# Swaps on an antibody Fv against an archaeal 8-oxo-dGTP diphosphatase

The target is an 8-oxo-dGTP diphosphatase from Archaea; enzymes of this kind clear oxidised nucleotides before they can enter DNA. The binder is an antibody Fv, a VH and a VL domain. All structures and binding outcomes on this page are computed, and nothing here has been measured at the bench.

Target sequence: MKNGVSAHTPRKPVAECVSGVLISDCSVLVEKRRADDDADPGLVLLPGGHVEVGESLDRALMREMLEELGVRVERVAPIRVRYYTASNGERQRIHYFRIKDWKGRIKSNEAESVYWESDISHLSDSIERKIVLKLLSQAARV

Starting binder, VH then VL: VH: EVQLVESGGGLVQPGGSLRLSCAASGFDIDNQIMSWVRQAPGKGLEWVSVILDPDNINYADSVKGRFTISRHNSKNTLYLQMNSLRAEDTAVYYCARISKRNHVWGQGTTVTVSS VL: DIVMTQSPSFLSASVGDRVTITCRASQGVRSNRLAWYQQKPGKAPKLLIYAASKLKSGVPSRFSGSGSGTEFTLTISSLQPEDFATYYCQQLRFTPPWTFGQGTKLEIK

In silico complex, binder last:
């Protein structure tokens, strides 16, 4: 009278991440990841990084923009959330924010390079291309 | 190349003041994560302070209220103003730039607080 | 504050030995916030390992790091004469203070 027991595969933890969208003159700020990165080497993506345990999304965004770009973000708005699996197998929940205002000179502190891109086909990720296309279309109406 | 050079150390009596300088070259100090770390003679490393920007500054409890970290962007220089110095502040003081893949340290400057 | 405790505090070993140094945190530390340094007498500390396990550019491959949560390890696979130094771990959580371990002094026999 014993019932069978099903096996469960442990679920990989989902890492919380933030990414920022900066727009100027119909271009979006992108980073090219270093070739020796262990996650997404060489890809062209929106700048961002991991949320620390106990850190709010807003605090993480401000910290990551300062660390990655050397800028202080001042006015932001949430865009959307999506799931992503990085090339190293890490599952991520990415919170995208529109960065409306910032202070400081943009620098490439961590990535191979950081630059303004007007051709969104150069972004490596299809969801990021959709996000940016929508925002660039909105900016062009004025 | 990235370099940091500290100066301004010396002998000072208890209750006195000193200002340490950390000259940066090979990078722009503005909005960089900069830190002071000290090491008393024969002892380990002790974190002292960090600055990300003028609104994001933290201090070790042992120096809070007496030390002030700041930077002058046009001089590309980080400062540590040390007031109300005590014998236990005697140490080599290092400045550091903290980034994800590298932590760059200066050579240190020695502060001796003795009557 | 997160207390970082290194063991051993003092170690004597011969050239060619495998050496392991442990750093234990009083609270969990994300691996991306854990660093290891080497300091030789009279010199500034030098970064060896960032993000718990990543080798800083130019550091010999005999150095390696591992661990997560509250326990982290620095390993020297084959000790060389130039590895005589004091070793420190440091946690750099988003909320300071950024505390160091008390150090491990490594002497070569």
């Amino acid at each position: 009278m014993k019932n069978g027991v099903s096996a469960h595969t442990p679920r990989k933890p989902v890492a919380e991440c933030v990414s920022g969208v900066l727009i100027s003159d119909c271009s979006v700020l992108v980073e090219k990841r270093r070739a020796d990165d262990d996650a997404d080497p060489g890809l062209v993506l929106l700048p961002g990084g991991h949320v620390e345990v106990g850190e709010s999304l807003d605090r993480a965004l401000m910290r990551e923009m300062l660390e990655e770009l050397g800028v202080r973000v001042e006015r932001v708005a949430p865009i959307r959330v999506r799931y992503y699996t990085a090339s190293n197998g890490e599952r991520q929940r990415i919170h995208y924010f529109r960065i409306k205002d910032w202070k400081g000179r943009i620098k490439s502190n961590e990535a191979e390079s950081v630059y303004w891109e007007s051709d969104i086909s150069h972004l490596s990720d299809s969801i990021e291309r959709k996000i940016v296309l929508k925002l660039l279309s909105q900016a062009a109406r004025v | 190349e990235v370099q940091l050079v500290e100066s301004g150390g010396g002998l000072v009596q208890p209750g006195g003041s000193l200002r340490l300088s950390c000259a940066a070259s090979g990078f722009d100090i503005d909005n960089q994560i900069m830190s002071w770390v000290r090491q008393a003679p024969g002892k380990g490393l002790e974190w002292v302070s960090v600055i990300l920007d003028p609104d994001n500054i933290n201090y070790a409890d042992s120096v809070k209220g007496r030390f002030t970290i700041s930077r002058h962007n046009s001089k590309n220089t980080l400062y540590l103003q040390m007031n109300s110095l005590r014998a236990e502040d005697t140490a080599v003081y290092y400045c550091a730039r903290i980034s994800k893949r590298n932590h760059v340290w200066g050579q240190g400057t020695t502060v001796t607080v003795s009557s | 504050d997160i207390v970082m405790t290194q063991s051993p505090s003092f170690l004597s070993a011969s050239v060619g030995d495998r050496v392991t140094i442990t750093c234990r945190a009083s609270q969990g530390v994300r691996s991306n916030r854990l660093a290891w340094y080497q300091q030789k007498p009279g010199k500034a500390p030098k970064l060896l390992i960032y993000a718990a396990s990543k080798l800083k550019s130019g550091v010999p491959s005999r150095f390696s790091g591992s661990g997560s949560g509250t326990e982290f390890t620095l390993t020297i696979s084959s000790l060389q004469p130039e590895d005589f130094a004091t070793y420190y771990c440091q946690q750099l959580r988003f909320t300071p203070p950024w505390t160091f371990g008390q150090g491990t002094k490594l002497e070569i026999k």

H: and L: mark binder residues in the heavy and light chains; residues without a prefix belong to the target. Antibody numbering is sequential along each chain.

## The site

The modelled site has two characters. The heavy chain faces a largely basic stretch: Arg72, Lys103, Arg105 and Lys107, with Leu66 and Gly70 as an uncharged patch and Asn109 and Glu110 at the edge. Here H:Asp28 pairs with Arg105, H:Asn31 packs on Leu66 and Gly70, and H:Arg101 pairs with Asp37. The light chain faces a more acidic stretch around Glu52, Glu55 and Glu67, where L:Arg30 and L:Arg33 form salt bridges and L:Phe94 packs. L:Lys54 pairs with Asp38.

## L:Phe94 to Leu

This candidate changes one residue in CDR-L3. L:Phe94 packs on Glu52, Gly54 and Glu55. Per the model, the swap probably lowers affinity for the target, so phenylalanine stays. The variant's pose is too uncertain to read new contacts. Leucine is smaller and has no aromatic ring, which may cost contact in this version of the binder.

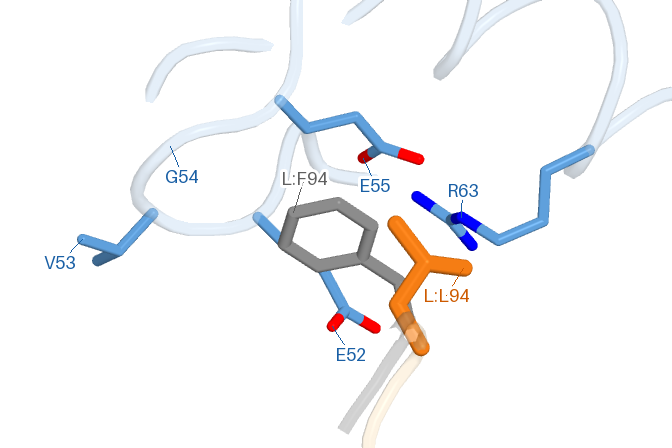
L:Phe94 to Leu near Glu52, Gly54 and Glu55, with the old side chain gray, the new one orange and the target blue. In every panel, a dashed line is a polar contact in that particular model; only those that persist from model to model count as bonds in the text.

## H:Asp53 to Asn with L:Arg30 to Tyr

H:Asp53, in CDR-H2, packs on Arg72. L:Arg30, in CDR-L1, packs on Glu52 and Val53 and forms a salt bridge with Glu52. For the binder carrying both swaps, association with the target is predicted to be strongly disfavored relative to the best design so far, which remains unchanged. No reliable contacts can be read for the new residues. Each swap removes a charge facing an opposite one, a possible cause, but the two effects are not separated.

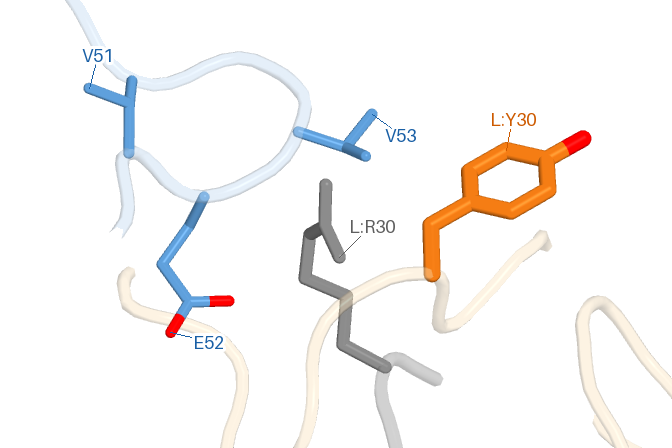
L:Arg30 to Tyr beside Glu52 and Val53.

## H:Asn31 to Arg with H:Leu52 to Glu

H:Asn31 (CDR-H1) packs on Leu66 and Gly70, and its side chain hydrogen-bonds to the backbone of Gly70. H:Leu52 (CDR-H2) only grazes Leu66. Predicted target affinity against the best design so far: much lower. Neither swap is kept, and the new contacts remain unresolved. Both put a charge beside an uncharged patch, which may be the problem, though the pair cannot be split.

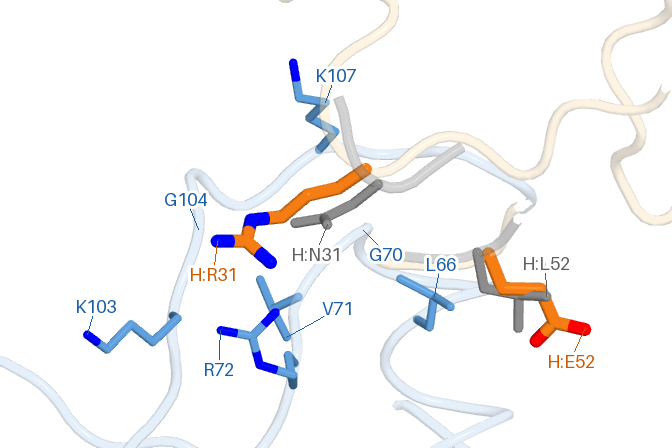
H:Asn31 to Arg and H:Leu52 to Glu around Leu66, Gly70 and Arg72.

## H:Asp28 to Asn

H:Asp28, in CDR-H1, forms a salt bridge with Arg105 and packs on Lys107. If this swap were made, binding to the target would probably be compromised, so aspartate stays. The model does not place the asparagine with confidence. Asparagine is close in size but neutral, so the likely loss is the charge attraction to the two basic residues.

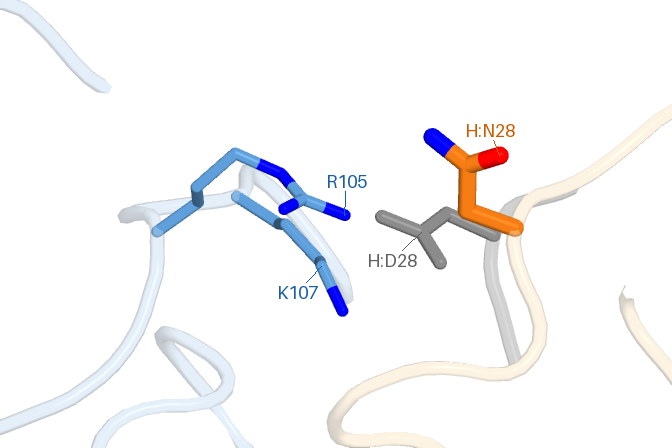
H:Asp28 to Asn near Arg105 and Lys107, laid onto the earlier design's pose.

## H:Leu52 to Arg with H:Arg101 to Pro

H:Leu52 touches Leu66 lightly. H:Arg101, in CDR-H3, packs on Arg34 despite the like charge and forms a salt bridge with Asp37. The complex with both swaps is predicted to be much looser than with the best design so far, which stands. Its detailed contacts are unclear. Proline cannot replace the salt bridge to Asp37, a plausible part of the loss, but H:Arg52 may contribute too.

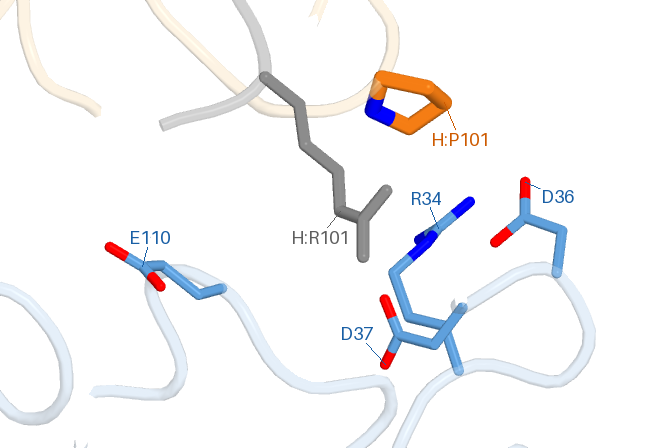
H:Arg101 to Pro near Arg34, Asp37 and Glu110.

## H:Pro54 to Glu

H:Pro54, in CDR-H2, has no steady contact with the target. Predicted outcome for this candidate: a gain of affinity. H:Glu54 joins the best design so far. It makes no steady contact either; the changes are elsewhere. H:Asp53 now also packs on Leu66, H:Asn56 hydrogen-bonds to Arg59, and H:Lys100 forms a salt bridge with Glu67. Contacts at position 54 do not explain the gain, though an extra negative charge may suit this basic face from a distance.

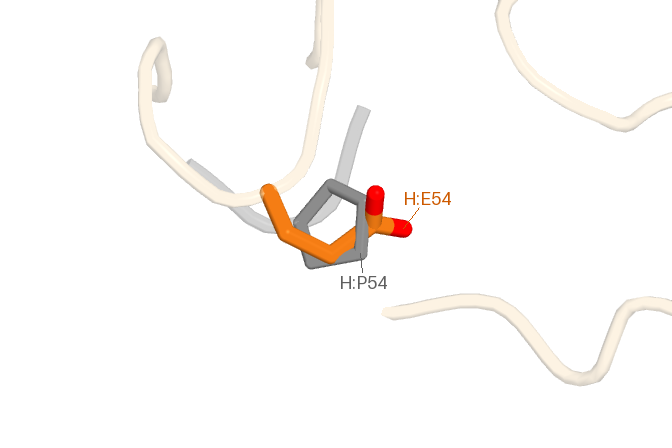
H:Pro54 to Glu, with no target residue close enough to be drawn.

## H:Gln32 to Glu

H:Gln32, in CDR-H1, makes slight contact with Gly70, Lys107 and Asn109. Per the model, the swap probably lowers affinity by a large margin, and glutamine stays. No dependable new contacts are available. A negative charge near Lys107 might be expected to help, so the known contacts leave this result unexplained.

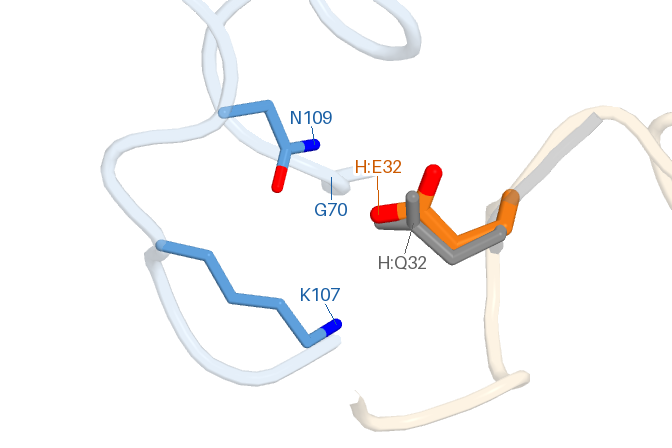
H:Gln32 to Glu near Gly70, Lys107 and Asn109, laid onto the earlier design's pose.

## L:Arg33 to His with L:Phe94 to Asp

L:Arg33, in CDR-L1, forms salt bridges with Glu52 and Glu67, with Arg63 also nearby. L:Phe94 packs on Glu52, Gly54 and Glu55. The association of this candidate with the target is predicted to be heavily disfavored against the best design so far, which does not change. The new contacts cannot be read. Together the swaps weaken a positive charge and add a negative one beside acidic residues, a likely mismatch, but their shares are unknown.

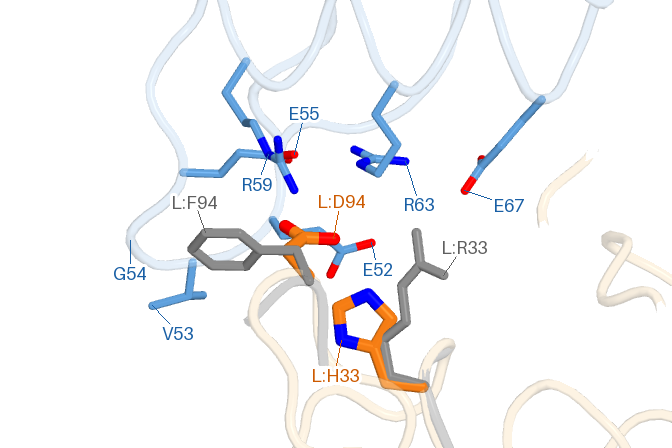
L:Arg33 to His and L:Phe94 to Asp near Glu52, Glu55 and Glu67, laid onto the earlier design's pose.

## H:Asp53 to Thr

H:Asp53 packs on Leu66 and Arg72. Predicted target affinity against the best design so far: similar. Aspartate is therefore kept for now. H:Thr53 packs on the same two residues, and H:Leu52 now packs on Leu66, while H:Asn31 loses a hydrogen bond to the backbone of Lys103 and H:Asn56 loses its bond to Arg59. The shared packing suggests that the charge at position 53 is not essential.

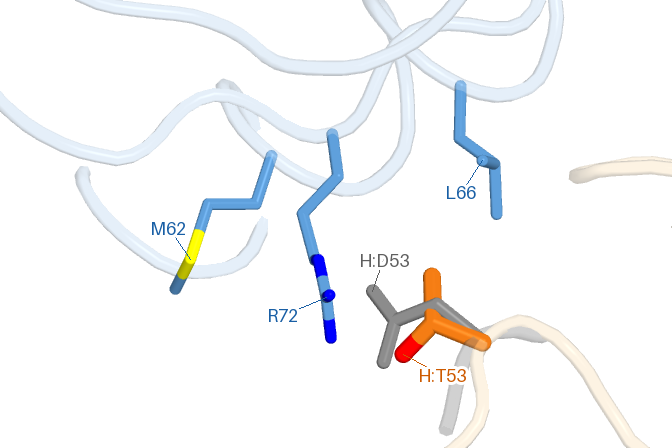
H:Asp53 to Thr beside Met62, Leu66 and Arg72.

## H:Ser99 to Arg

H:Ser99, in CDR-H3, barely reaches Glu110. If this swap were made, binding to the target would probably be improved, and H:Arg99 joins the best design so far. The arginine packs on Asn109 and hydrogen-bonds to it. Its longer polar side chain probably makes contact that serine is too short to make.

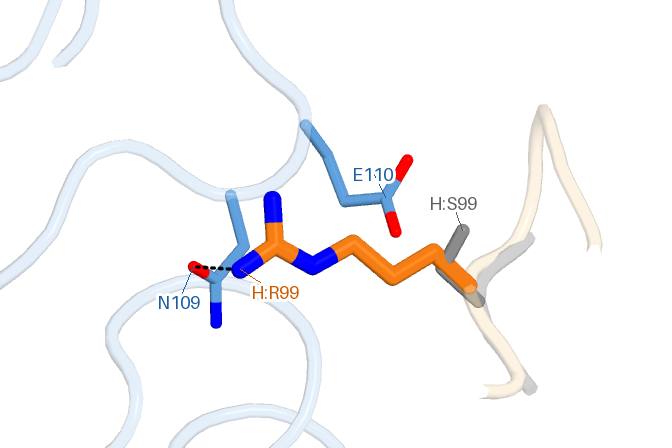
H:Ser99 to Arg near Asn109 and Glu110.

## H:Leu52 to Val with H:Arg99 to Gly

H:Leu52 lightly touches Leu66, and H:Arg99 packs on and hydrogen-bonds to Asn109. The complex with both swaps is likely much looser than with the best design so far, by prediction, and neither is adopted. The new contacts are not resolved. Glycine has no side chain to hold Asn109, which may account for some of the loss; the share of H:Val52 is unknown.

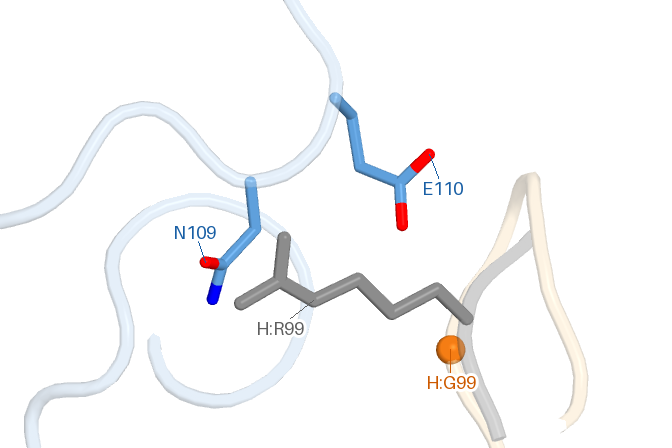
H:Arg99 to Gly near Asn109 and Glu110.

## H:Asp53 to Thr with L:Phe94 to Leu

Both swaps appear above singly, but in earlier backgrounds. H:Asp53 packs on Leu66 and Arg72; L:Phe94 packs on Glu52, Gly54 and Glu55. Predicted outcome for the pair: a gain of affinity. Both join the best design so far. H:Thr53 keeps its two contacts, and L:Leu94 packs on Glu52, Glu55 and Arg63. Meanwhile H:Lys100 loses its salt bridge with Glu67, and H:Ile33 no longer packs there. These contacts do not clearly explain the gain, which belongs to the combination in this background.

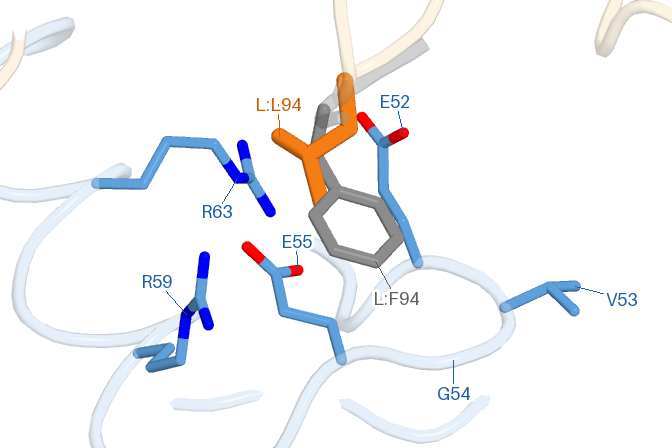
L:Phe94 to Leu near Glu52, Glu55 and Arg63.

## H:Asp28 to Ser with H:Ile33 to Val

H:Asp28 now packs on Lys107 and forms a salt bridge with it. H:Ile33, also in CDR-H1, lightly touches Glu67. Per the model, this pair probably lowers affinity for the target, so both original residues stay. H:Ser28 only brushes Lys107, and H:Val33 has no steady contact. Loss of the negative charge at position 28 is the likelier cause, in line with the asparagine candidate, but the smaller valine may add to it.

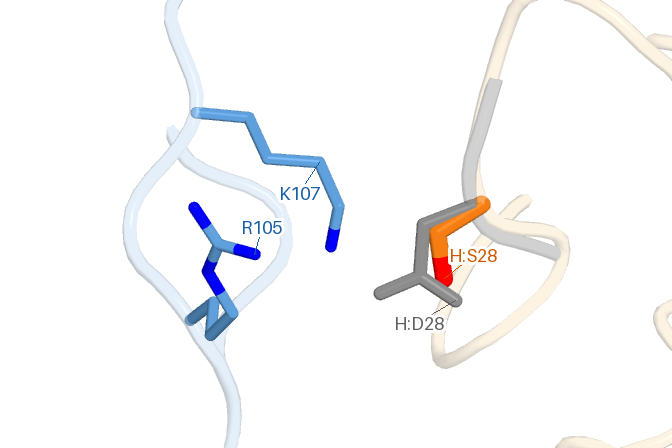
H:Asp28 to Ser near Arg105 and Lys107.

## H:Thr53 to Trp

H:Thr53 packs on Leu66 and Arg72. For the binder carrying tryptophan, association with the target is predicted to be strongly disfavored relative to the best design so far, which keeps threonine. H:Trp53 packs on Met62 as well as Leu66 and Arg72, and H:Ile33 gains packing on Leu66, but H:Asp28 loses its salt bridge with Lys107. The large ring is probably too bulky here, despite its added contacts.

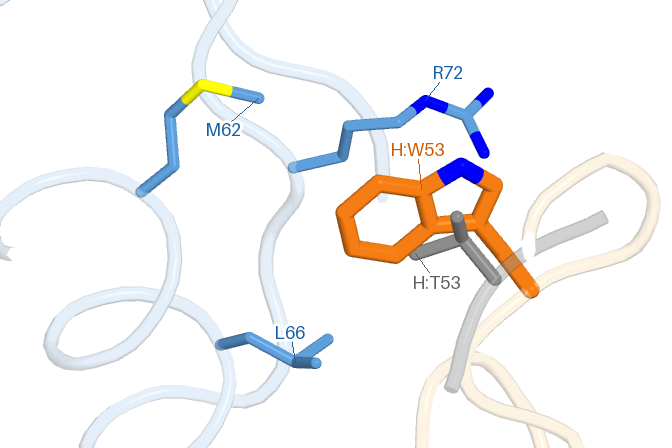
H:Thr53 to Trp beside Met62, Leu66 and Arg72.

## H:Leu52 to Tyr with L:Arg30 to Asn

H:Leu52 packs on Leu66, and in this background L:Arg30 packs only on Val53. Predicted target affinity against the best design so far: higher. Both swaps are carried forward. H:Tyr52 still packs on Leu66, while L:Asn30 hydrogen-bonds to Glu52. That new polar contact may help, but the share of each swap is unknown.

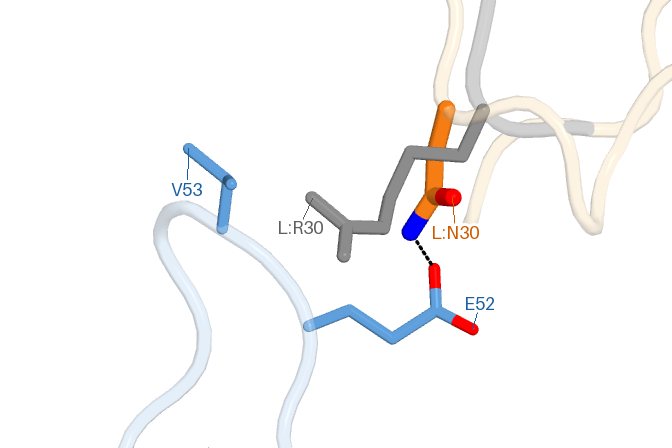
L:Arg30 to Asn near Glu52 and Val53.

## H:Asp30 to Gly

H:Asp30, in CDR-H1, lightly touches Arg72, Gly104 and Lys107. If this swap were made, binding to the target would probably be compromised, so aspartate stays. The backbone of H:Gly30 hydrogen-bonds to Lys107, yet the negative charge near Arg72 and Lys107 is gone, which is the likely cost.

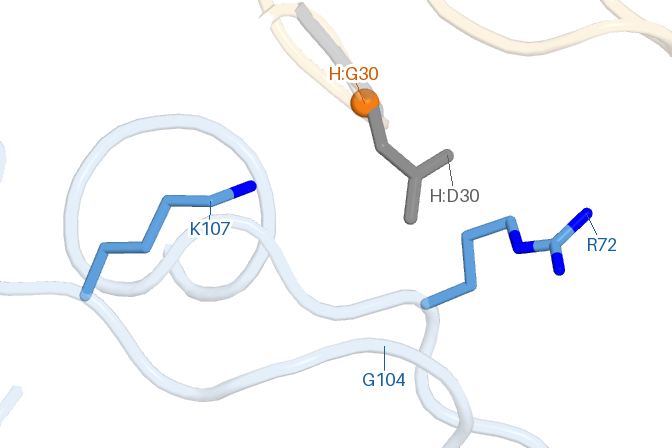
H:Asp30 to Gly near Arg72, Gly104 and Lys107.

## The best design overall

The best design carries H:Tyr52, H:Thr53, H:Glu54, H:Arg99, L:Asn30 and L:Leu94. Its predicted affinity is far higher than that of the starting binder.

Final binder, VH then VL: VH: EVQLVESGGGLVQPGGSLRLSCAASGFDIDNQIMSWVRQAPGKGLEWVSVIYTEDNINYADSVKGRFTISRHNSKNTLYLQMNSLRAEDTAVYYCARIRKRNHVWGQGTTVTVSS VL: DIVMTQSPSFLSASVGDRVTITCRASQGVNSNRLAWYQQKPGKAPKLLIYAASKLKSGVPSRFSGSGSGTEFTLTISSLQPEDFATYYCQQLRLTPPWTFGQGTKLEIK

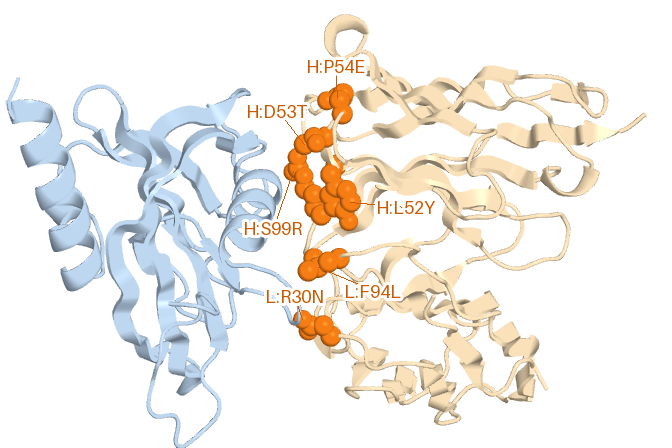
The whole final complex, target pale blue and binder pale orange, with the side chains that differ from the start as orange spheres.

## What this target wants from a binder

On the basic side, the predictions favor negative charge in CDR-H1. H:Asp28 pairs with Arg105 and Lys107, and neutral replacements fare worse; H:Asp30 also loses out to glycine. Charge alone is no guide, though, since glutamate at H:32 is strongly disfavored.

Around Leu66, the predictions favor H:Leu52 or H:Tyr52 over charged residues or valine, although every swap there was made alongside another. Position H:53 suits a compact residue: threonine matches aspartate, while tryptophan is far worse. H:Asn31 offers both packing and a hydrogen bond at Gly70, and its only replacement, arginine, fell together with a second swap.

In CDR-H3, a long polar side chain at H:99 suits Asn109. H:Arg101 pairs with Asp37 and Glu110, and losing it is best avoided, though that too was tested only in a pair.

On the acidic side, L:Arg33 and L:Lys54 supply positive charge to Glu52, Glu67 and Asp38, while L:Asn30 and L:Asn32 hydrogen-bond to Glu52. L:94 appears to suit an uncharged, hydrophobic residue, with the choice between phenylalanine and leucine depending on the background. An acidic residue there looks risky beside Glu52 and Glu55.